The target was a ribosome-associated protein of the HPF/RaiA family from Cytophagales. Its binding site lay mainly on a beta sheet, where hydrophobic and charged side chains alternate with other polar ones, and extended to nearby loops and a helix.

Target sequence: MKKIEQFQNIKLDIQAENFDPENYILSRVRHELKKLMRLYGNIVGADVYLQQEGIVGQEHKMARIRVGVPGRDLIAEAISSNWLEAISEVGAKLRNQIQNR

The binder was a nanobody, numbered here sequentially rather than by an antibody convention.

Starting sequence: DVQLVESGGGLVQAGGSLRLSCAASGFTISTDVMYWGRQAPGKGREWVSGIIGSDGTTAYASSVKGRFTISRDNAKNTLYLQMNNLKPEDTALYYCARNEKIGFRPGKTYWGQGTQVTVSS

Modelled complex:
Amino acid sequence: MKKIEQFQNIKLDIQAENFDPENYILSRVRHELKKLMRLYGNIVGADVYLQQEGIVGQEHKMARIRVGVPGRDLIAEAISSNWLEAISEVGAKLRNQIQNR
Amino acid sequence: DVQLVESGGGLVQAGGSLRLSCAASGFTISTDVMYWGRQAPGKGREWVSGIIGSDGTTAYASSVKGRFTISRDNAKNTLYLQMNNLKPEDTALYYCARNEKIGFRPGKTYWGQGTQVTVSS
């Protein structure tokens, strides 16, 4: 699945390797980006990769998000057995990078 | 060339421990997502544990959480899996895998040939 959308005045590019993410997954991505944008007003875009691999019901879930900011882009990634946990962890890592600039 | 060579498998009694090693060459493990998977006879590949190269955070499948520990030695370019309190259902071919990172994009997944772990009851 590949989806490009305008989200709150930034370009959001979501790619999922070999699956179509359910809406709750995409909603959590948007939620985490919104939280980040409250902390830092100069975000110009975001790229999201979602990947899962393994036996159905026992897959690992990997999320990787690159956030475009002036200077170097911010990148974080996380892996979990649970999509919400993986995406929340990526969000936390990105917020930490913003706050420690 | 990228190579992943697993070792440390063998036969062990239930309740025992083993430590698996994965010697990596052709790339540096500190930047990629590395993980252990396993495949029991007649089953598909099951993810066991992973480690994020950039920050060292770890994750585990629920079936092994609290019993297995993933770690790495970046100086030796080697990934480890410490397996404690082994059970017969842990019997499988254990392999390490590399999810290549090309900038932001996920690249090719590379697999080792695996090391057999057999847990007797």

Initially, the binder's CDR2 lay against target residues E77 to I79 and reached K93. CDR3 covered the target's Y49, R64 and I75, while the framework met the stretch from E53 to H60. Each trial made one swap in the template, the best design up to that point. All structures and changes in binding were computed, and none was checked by experiment.

## Trial 1: S54->Q

The swap S54->Q lengthened a CDR2 serine that only grazed the target's E77. Predicted binding was essentially unchanged, and the template was kept. Glutamine made the same marginal contact, so its extra reach apparently found no partner.

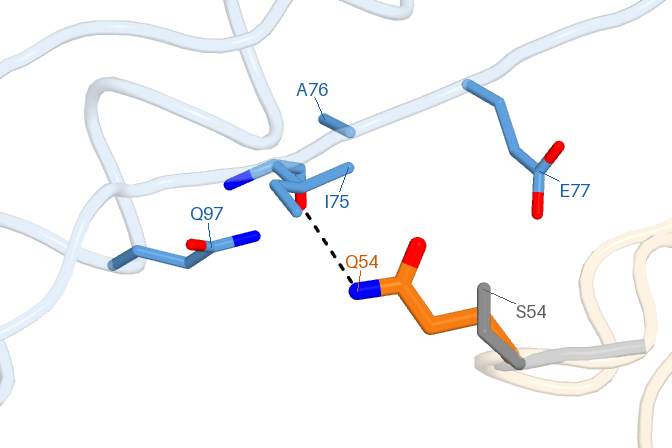
S54->Q near target I75, A76 and E77, with the old side chain gray, the new one orange and target residues blue. Only one of the repeated predictions is pictured each time, with dashes for its possible hydrogen bonds; some don't hold up in repeat predictions, and the text doesn't count them.

## Trial 2: P106->L

In CDR3, P106->L replaced a proline resting on the target's Y49. The calculation had no clear preference, so proline stayed. Leucine reached target Q51, M62 and R64 as well as Y49, and binder V33 met target M62. Why this broader contact brought no advantage was unclear.

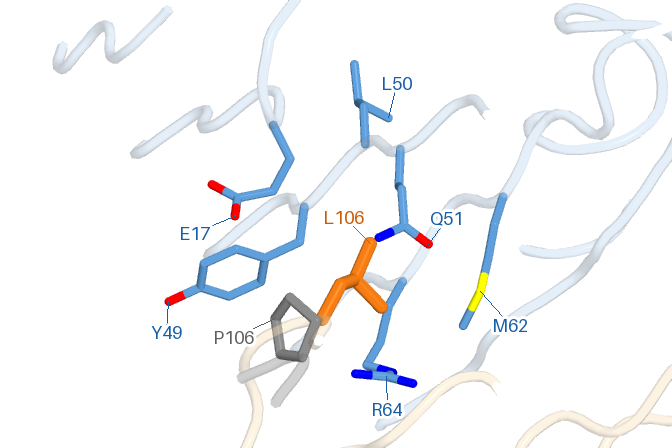
P106->L among target Y49, Q51, M62 and R64.

## Trial 3: R105->I

The neighboring CDR3 arginine, which also leaned on target Y49, underwent R105->I. The variant was predicted to bind about as well as the template and was not adopted. Isoleucine preserved the Y49 contact, while binder K101 lost both its packing and its like-charge encounter with target R64, changes that may have offset each other.

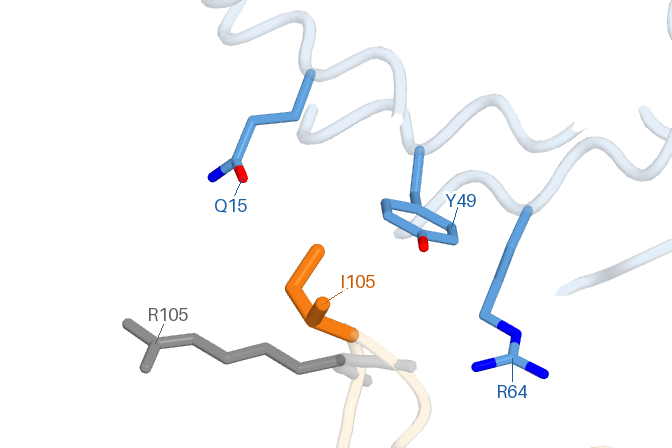
R105->I beside target Q15, Y49 and R64.

## Trial 4: T109->I

T109->I altered a CDR3 threonine that scarcely reached the target's E53. The calculation favored the swap, and the variant became the template. Isoleucine packed against E53, probably because its larger side chain filled a gap. Elsewhere, binder W47 gained a backbone hydrogen bond with target Q58, while binder Y35 lost its hydrogen bond to E53.

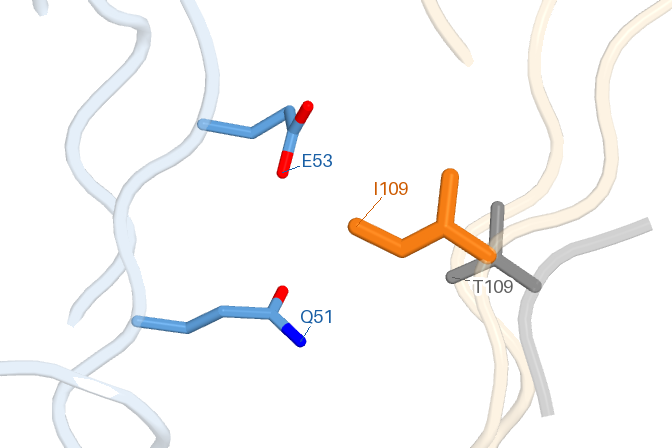
T109->I beside target Q51 and E53.

## Trial 5: I52->Y

I52->Y put an aromatic ring in CDR2, where isoleucine lay against target E77, A78 and I79. The variant was predicted to bind far more weakly and was dropped. It could not be placed reliably on the target, leaving its contacts unknown. Tyrosine was plausibly too bulky to fit so close to the strand.

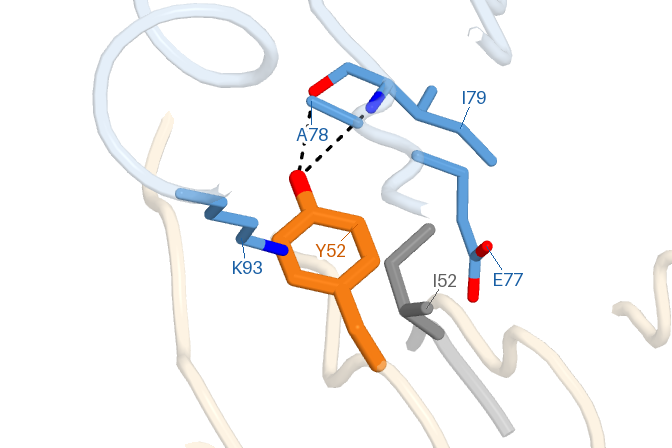
I52->Y with target E77, A78, I79 and K93.

## Trial 6: R105->I

R105->I again replaced the arginine lying on target Y49, now in the template carrying I109. This time the calculation disfavored it, and arginine stayed. Isoleucine still touched Y49, and binder K101 again left target R64. Binder F104 gained contact with target V48, but the backbone bond between binder W47 and target Q58 disappeared. The starting design had no such bond to lose, which may explain the different outcomes.

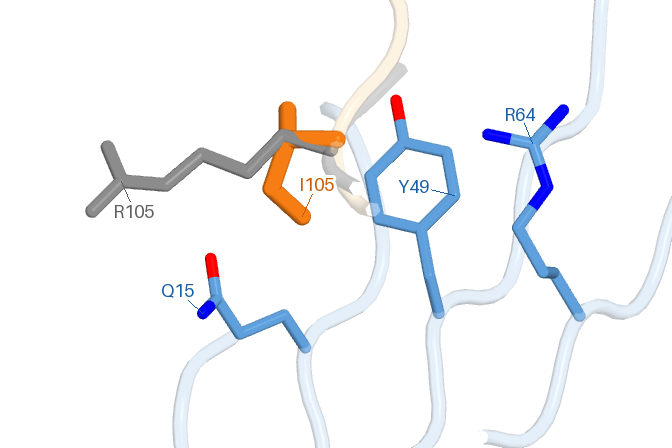
R105->I with target Q15, Y49 and R64.

## Trial 7: N99->S

Near the start of CDR3, N99->S shortened an asparagine that was hydrogen-bonded to target Q51. Tighter binding was predicted, and serine entered the template. It kept the bond to Q51, and binder Y35 gained packing against target I79. A smaller residue making the same bond may have let the surfaces settle closer together.

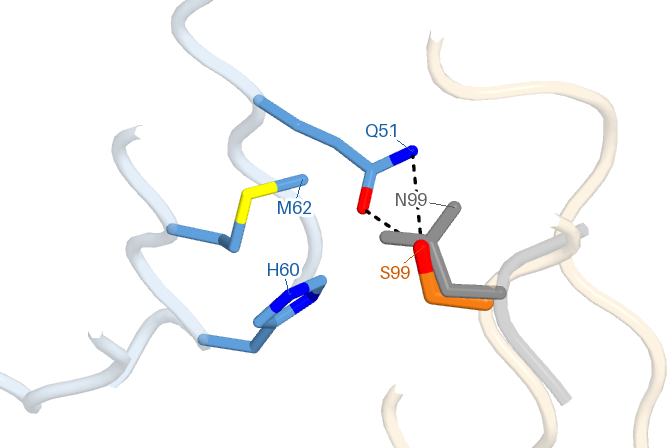
N99->S near target Q51, H60 and M62.

## Trial 8: I52->T

I52->T placed a smaller, more polar residue where the CDR2 isoleucine touched target E77, A78 and I79. The swap was favored by the calculation and carried forward. Threonine retained those contacts, the backbone of binder G53 and S54 formed hydrogen bonds to E77, and S54 also packed against it.

In exchange, binder R45 lost its salt bridge to target E53 and its backbone bond with I55, and binder K101 lost its salt bridge to E77. Threonine, branched like isoleucine but shorter, probably let CDR2 approach the strand closely enough to outweigh these losses.

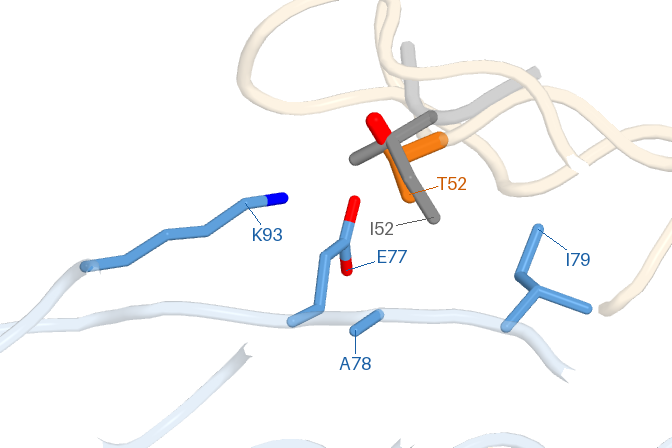
I52->T with target E77, A78, I79 and K93.

## Trial 9: P106->K

P106->K introduced a positive charge at the CDR3 proline, which by then touched target Y49, Q51 and M62. The variant was predicted to bind more weakly and was set aside. Lysine merely brushed Y49. Binder R105 lost its hold on target E17 and Y49, F104 shifted from target I75 toward D47 and R64, and binder R45 regained its backbone bond with target I55. Since leucine had been tolerated earlier, the likely difficulty was a charged side chain in a place suited to nonpolar packing.

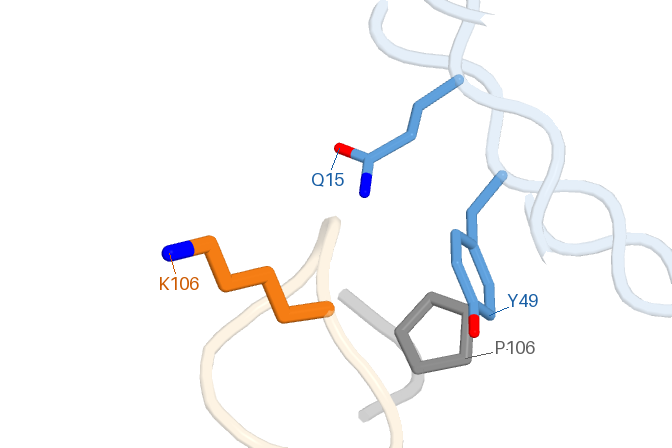
P106->K near target Q15 and Y49, with the old binder superposed on the new pose.

## Trial 10: T52->E

T52->E replaced the CDR2 threonine packed against target E77, A78 and I79. The calculation strongly disfavored it, so the template stood. No dependable model of the complex emerged, but glutamate's length and its negative charge near E77 were both plausible causes.

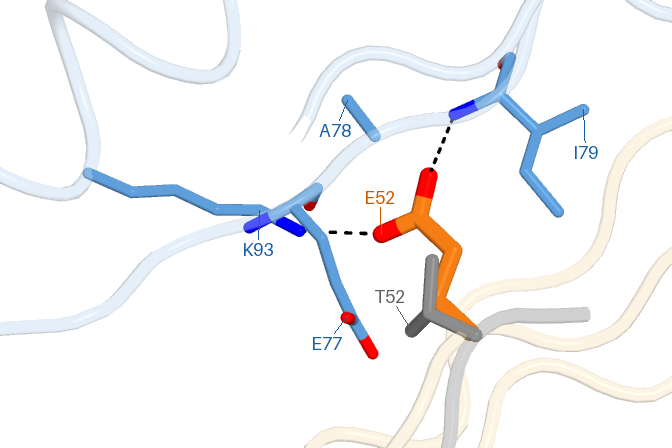
T52->E with target E77, A78, I79 and K93.

## Trial 11: F104->V

F104->V removed a CDR3 ring that lay on target Y49, R66 and I75, at a residue whose backbone was hydrogen-bonded to R64. Predicted binding hardly moved, and phenylalanine was retained. Valine kept all these interactions and also packed on R64, suggesting that a smaller hydrophobic group could do the ring's work.

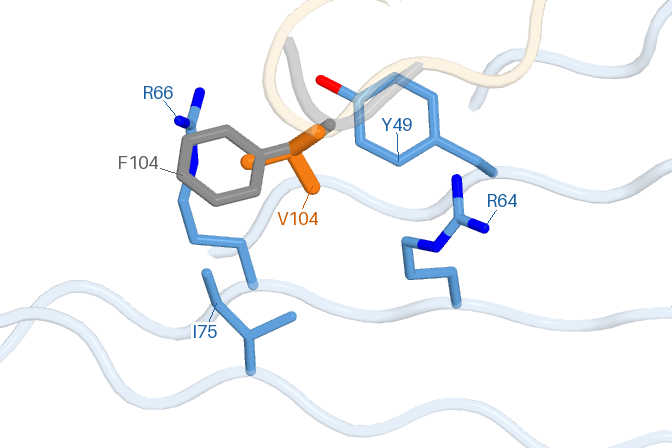
F104->V among target Y49, R64, R66 and I75.

## Trial 12: T52->Y

With T52->Y, tyrosine took the place of the threonine lying along target E77, A78 and I79. Much weaker binding was predicted, and threonine stayed. As in the earlier tyrosine trial, the binder's placement was uncertain, consistent with too little room for a ring.

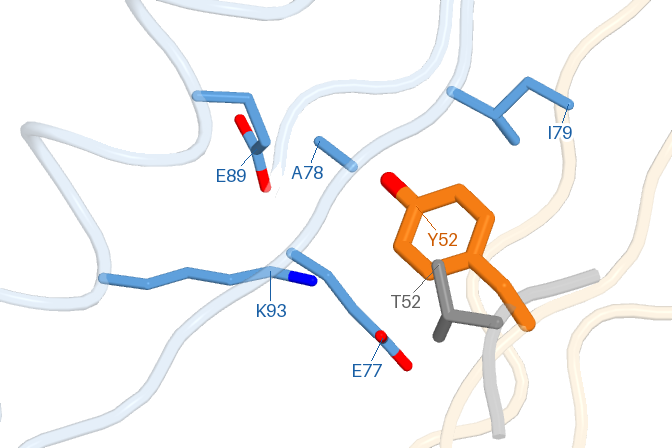
T52->Y with target E77, A78, I79, E89 and K93.

## Trial 13: I109->T

I109->T restored the original CDR3 residue where isoleucine packed on target Q51 and E53. The reversal was disfavored by the calculation, and the template kept isoleucine. Threonine touched E53 and hydrogen-bonded to it but did not pack on Q51. Binder W111 lost its own hydrogen bond to E53, and binder R105 its salt bridge with target E17. Nonpolar bulk seemed more useful here than a hydroxyl.

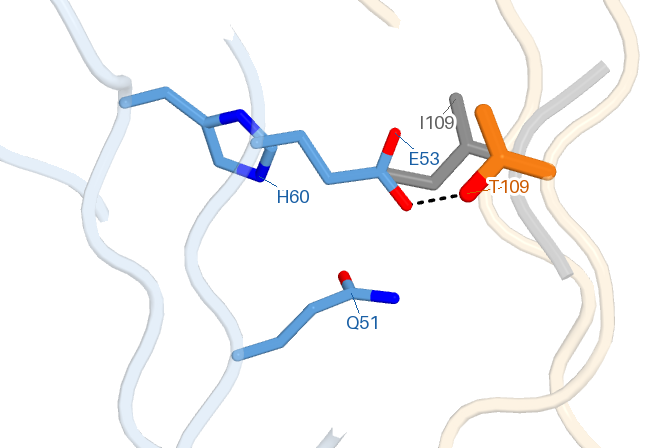
I109->T near target Q51, E53 and H60.

## Trial 14: G50->I

G50->I added a branched side chain at the start of CDR2, where glycine made only glancing contact with target I79. The variant was predicted to bind far more weakly and was discarded. Its bound arrangement could not be established. Glycine may have provided clearance for I79 that isoleucine took away.

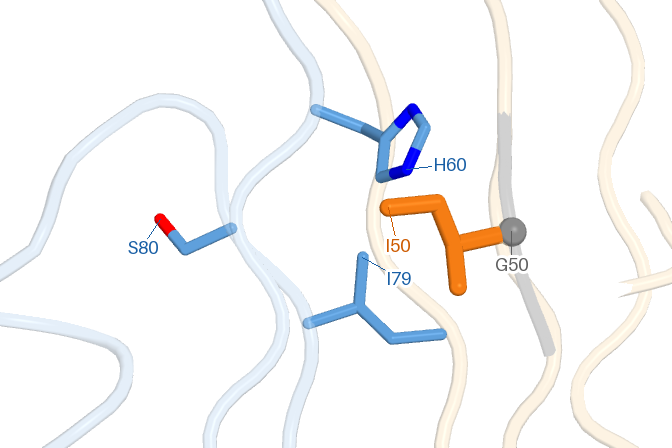
G50->I near target H60, I79 and S80, with the variant superposed on the earlier design's pose.

## Trial 15: S54->L

S54->L replaced a CDR2 serine that now packed on target E77 and hydrogen-bonded to it through both backbone and side chain. The variant was predicted to bind more tightly and became the template. Leucine gave up the side-chain bond, kept the backbone one and spread across target I75, A76 and E77. That wider packing probably outweighed the lost hydroxyl. Glutamine had brought no gain here, perhaps because it was polar or because the loop had not yet engaged E77.

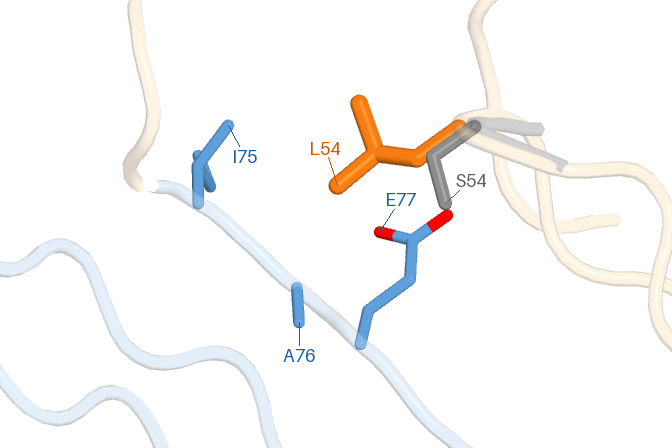
S54->L beside target I75, A76 and E77.

## Trial 16: T57->S

T57->S removed a methyl group from a CDR2 threonine hydrogen-bonded to K93 on the target's helix. The calculation found little difference, and the template was unchanged. Serine kept the bond, suggesting that the hydroxyl was what mattered. The backbone bond from binder W47 to target Q58 and the salt bridge from binder R105 to target E17 vanished without evident cost, so neither appeared decisive alone.

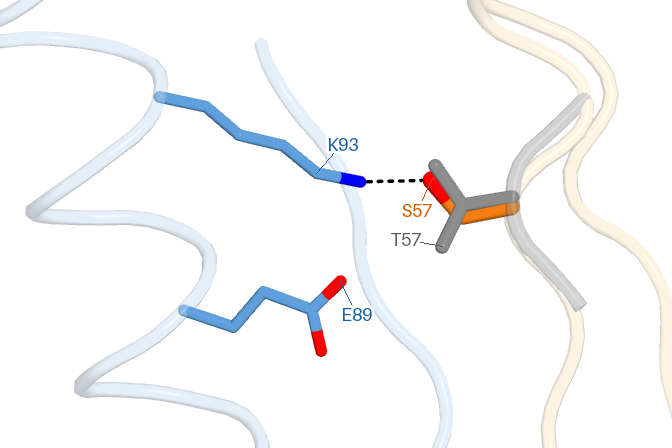
T57->S near target E89 and K93.

## What the target asked of a binder

The best design carried I52->T, S54->L, N99->S and T109->I, and was predicted to bind far more tightly than the starting nanobody.

Final sequence: DVQLVESGGGLVQAGGSLRLSCAASGFTISTDVMYWGRQAPGKGREWVSGITGLDGTTAYASSVKGRFTISRDNAKNTLYLQMNNLKPEDTALYYCARSEKIGFRPGKIYWGQGTQVTVSS

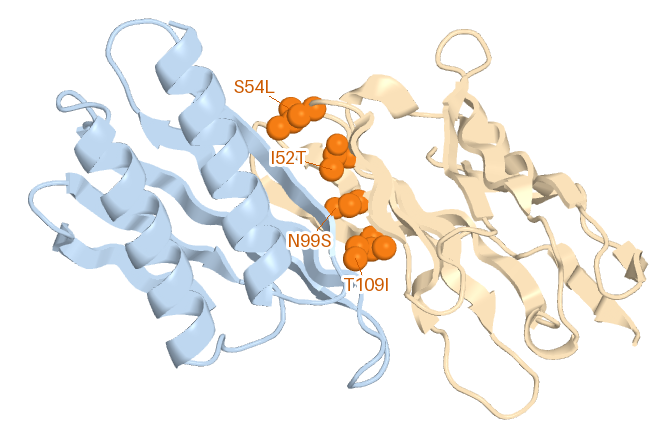
The final complex, with the target pale blue, the binder pale orange and side chains that differ from the start as orange spheres.

In CDR2, the predictions favored a close fit along the target strand from I75 to I79. Glycine at binder position 50, compact threonine at 52 and leucine at 54 supplied it, with the loop's backbone bonded to target E77. Binder D55 and a hydroxyl at 57 engaged target K93, while binder Y35 and W47, neither of them varied, covered target H60 and I79.

In CDR3, the predictions favored a small hydrogen-bonding residue at 99, facing target Q51, and a branched hydrophobic one at 109, against Q51 and E53. Around target Y49, they accepted phenylalanine or valine at binder position 104 and proline or leucine at 106, with arginine the safer choice at 105.

The changes to avoid, by the same predictions, were above all bulk at binder position 50 and an aromatic or long acidic side chain at 52, followed by lysine at 106 and a return to threonine at 109.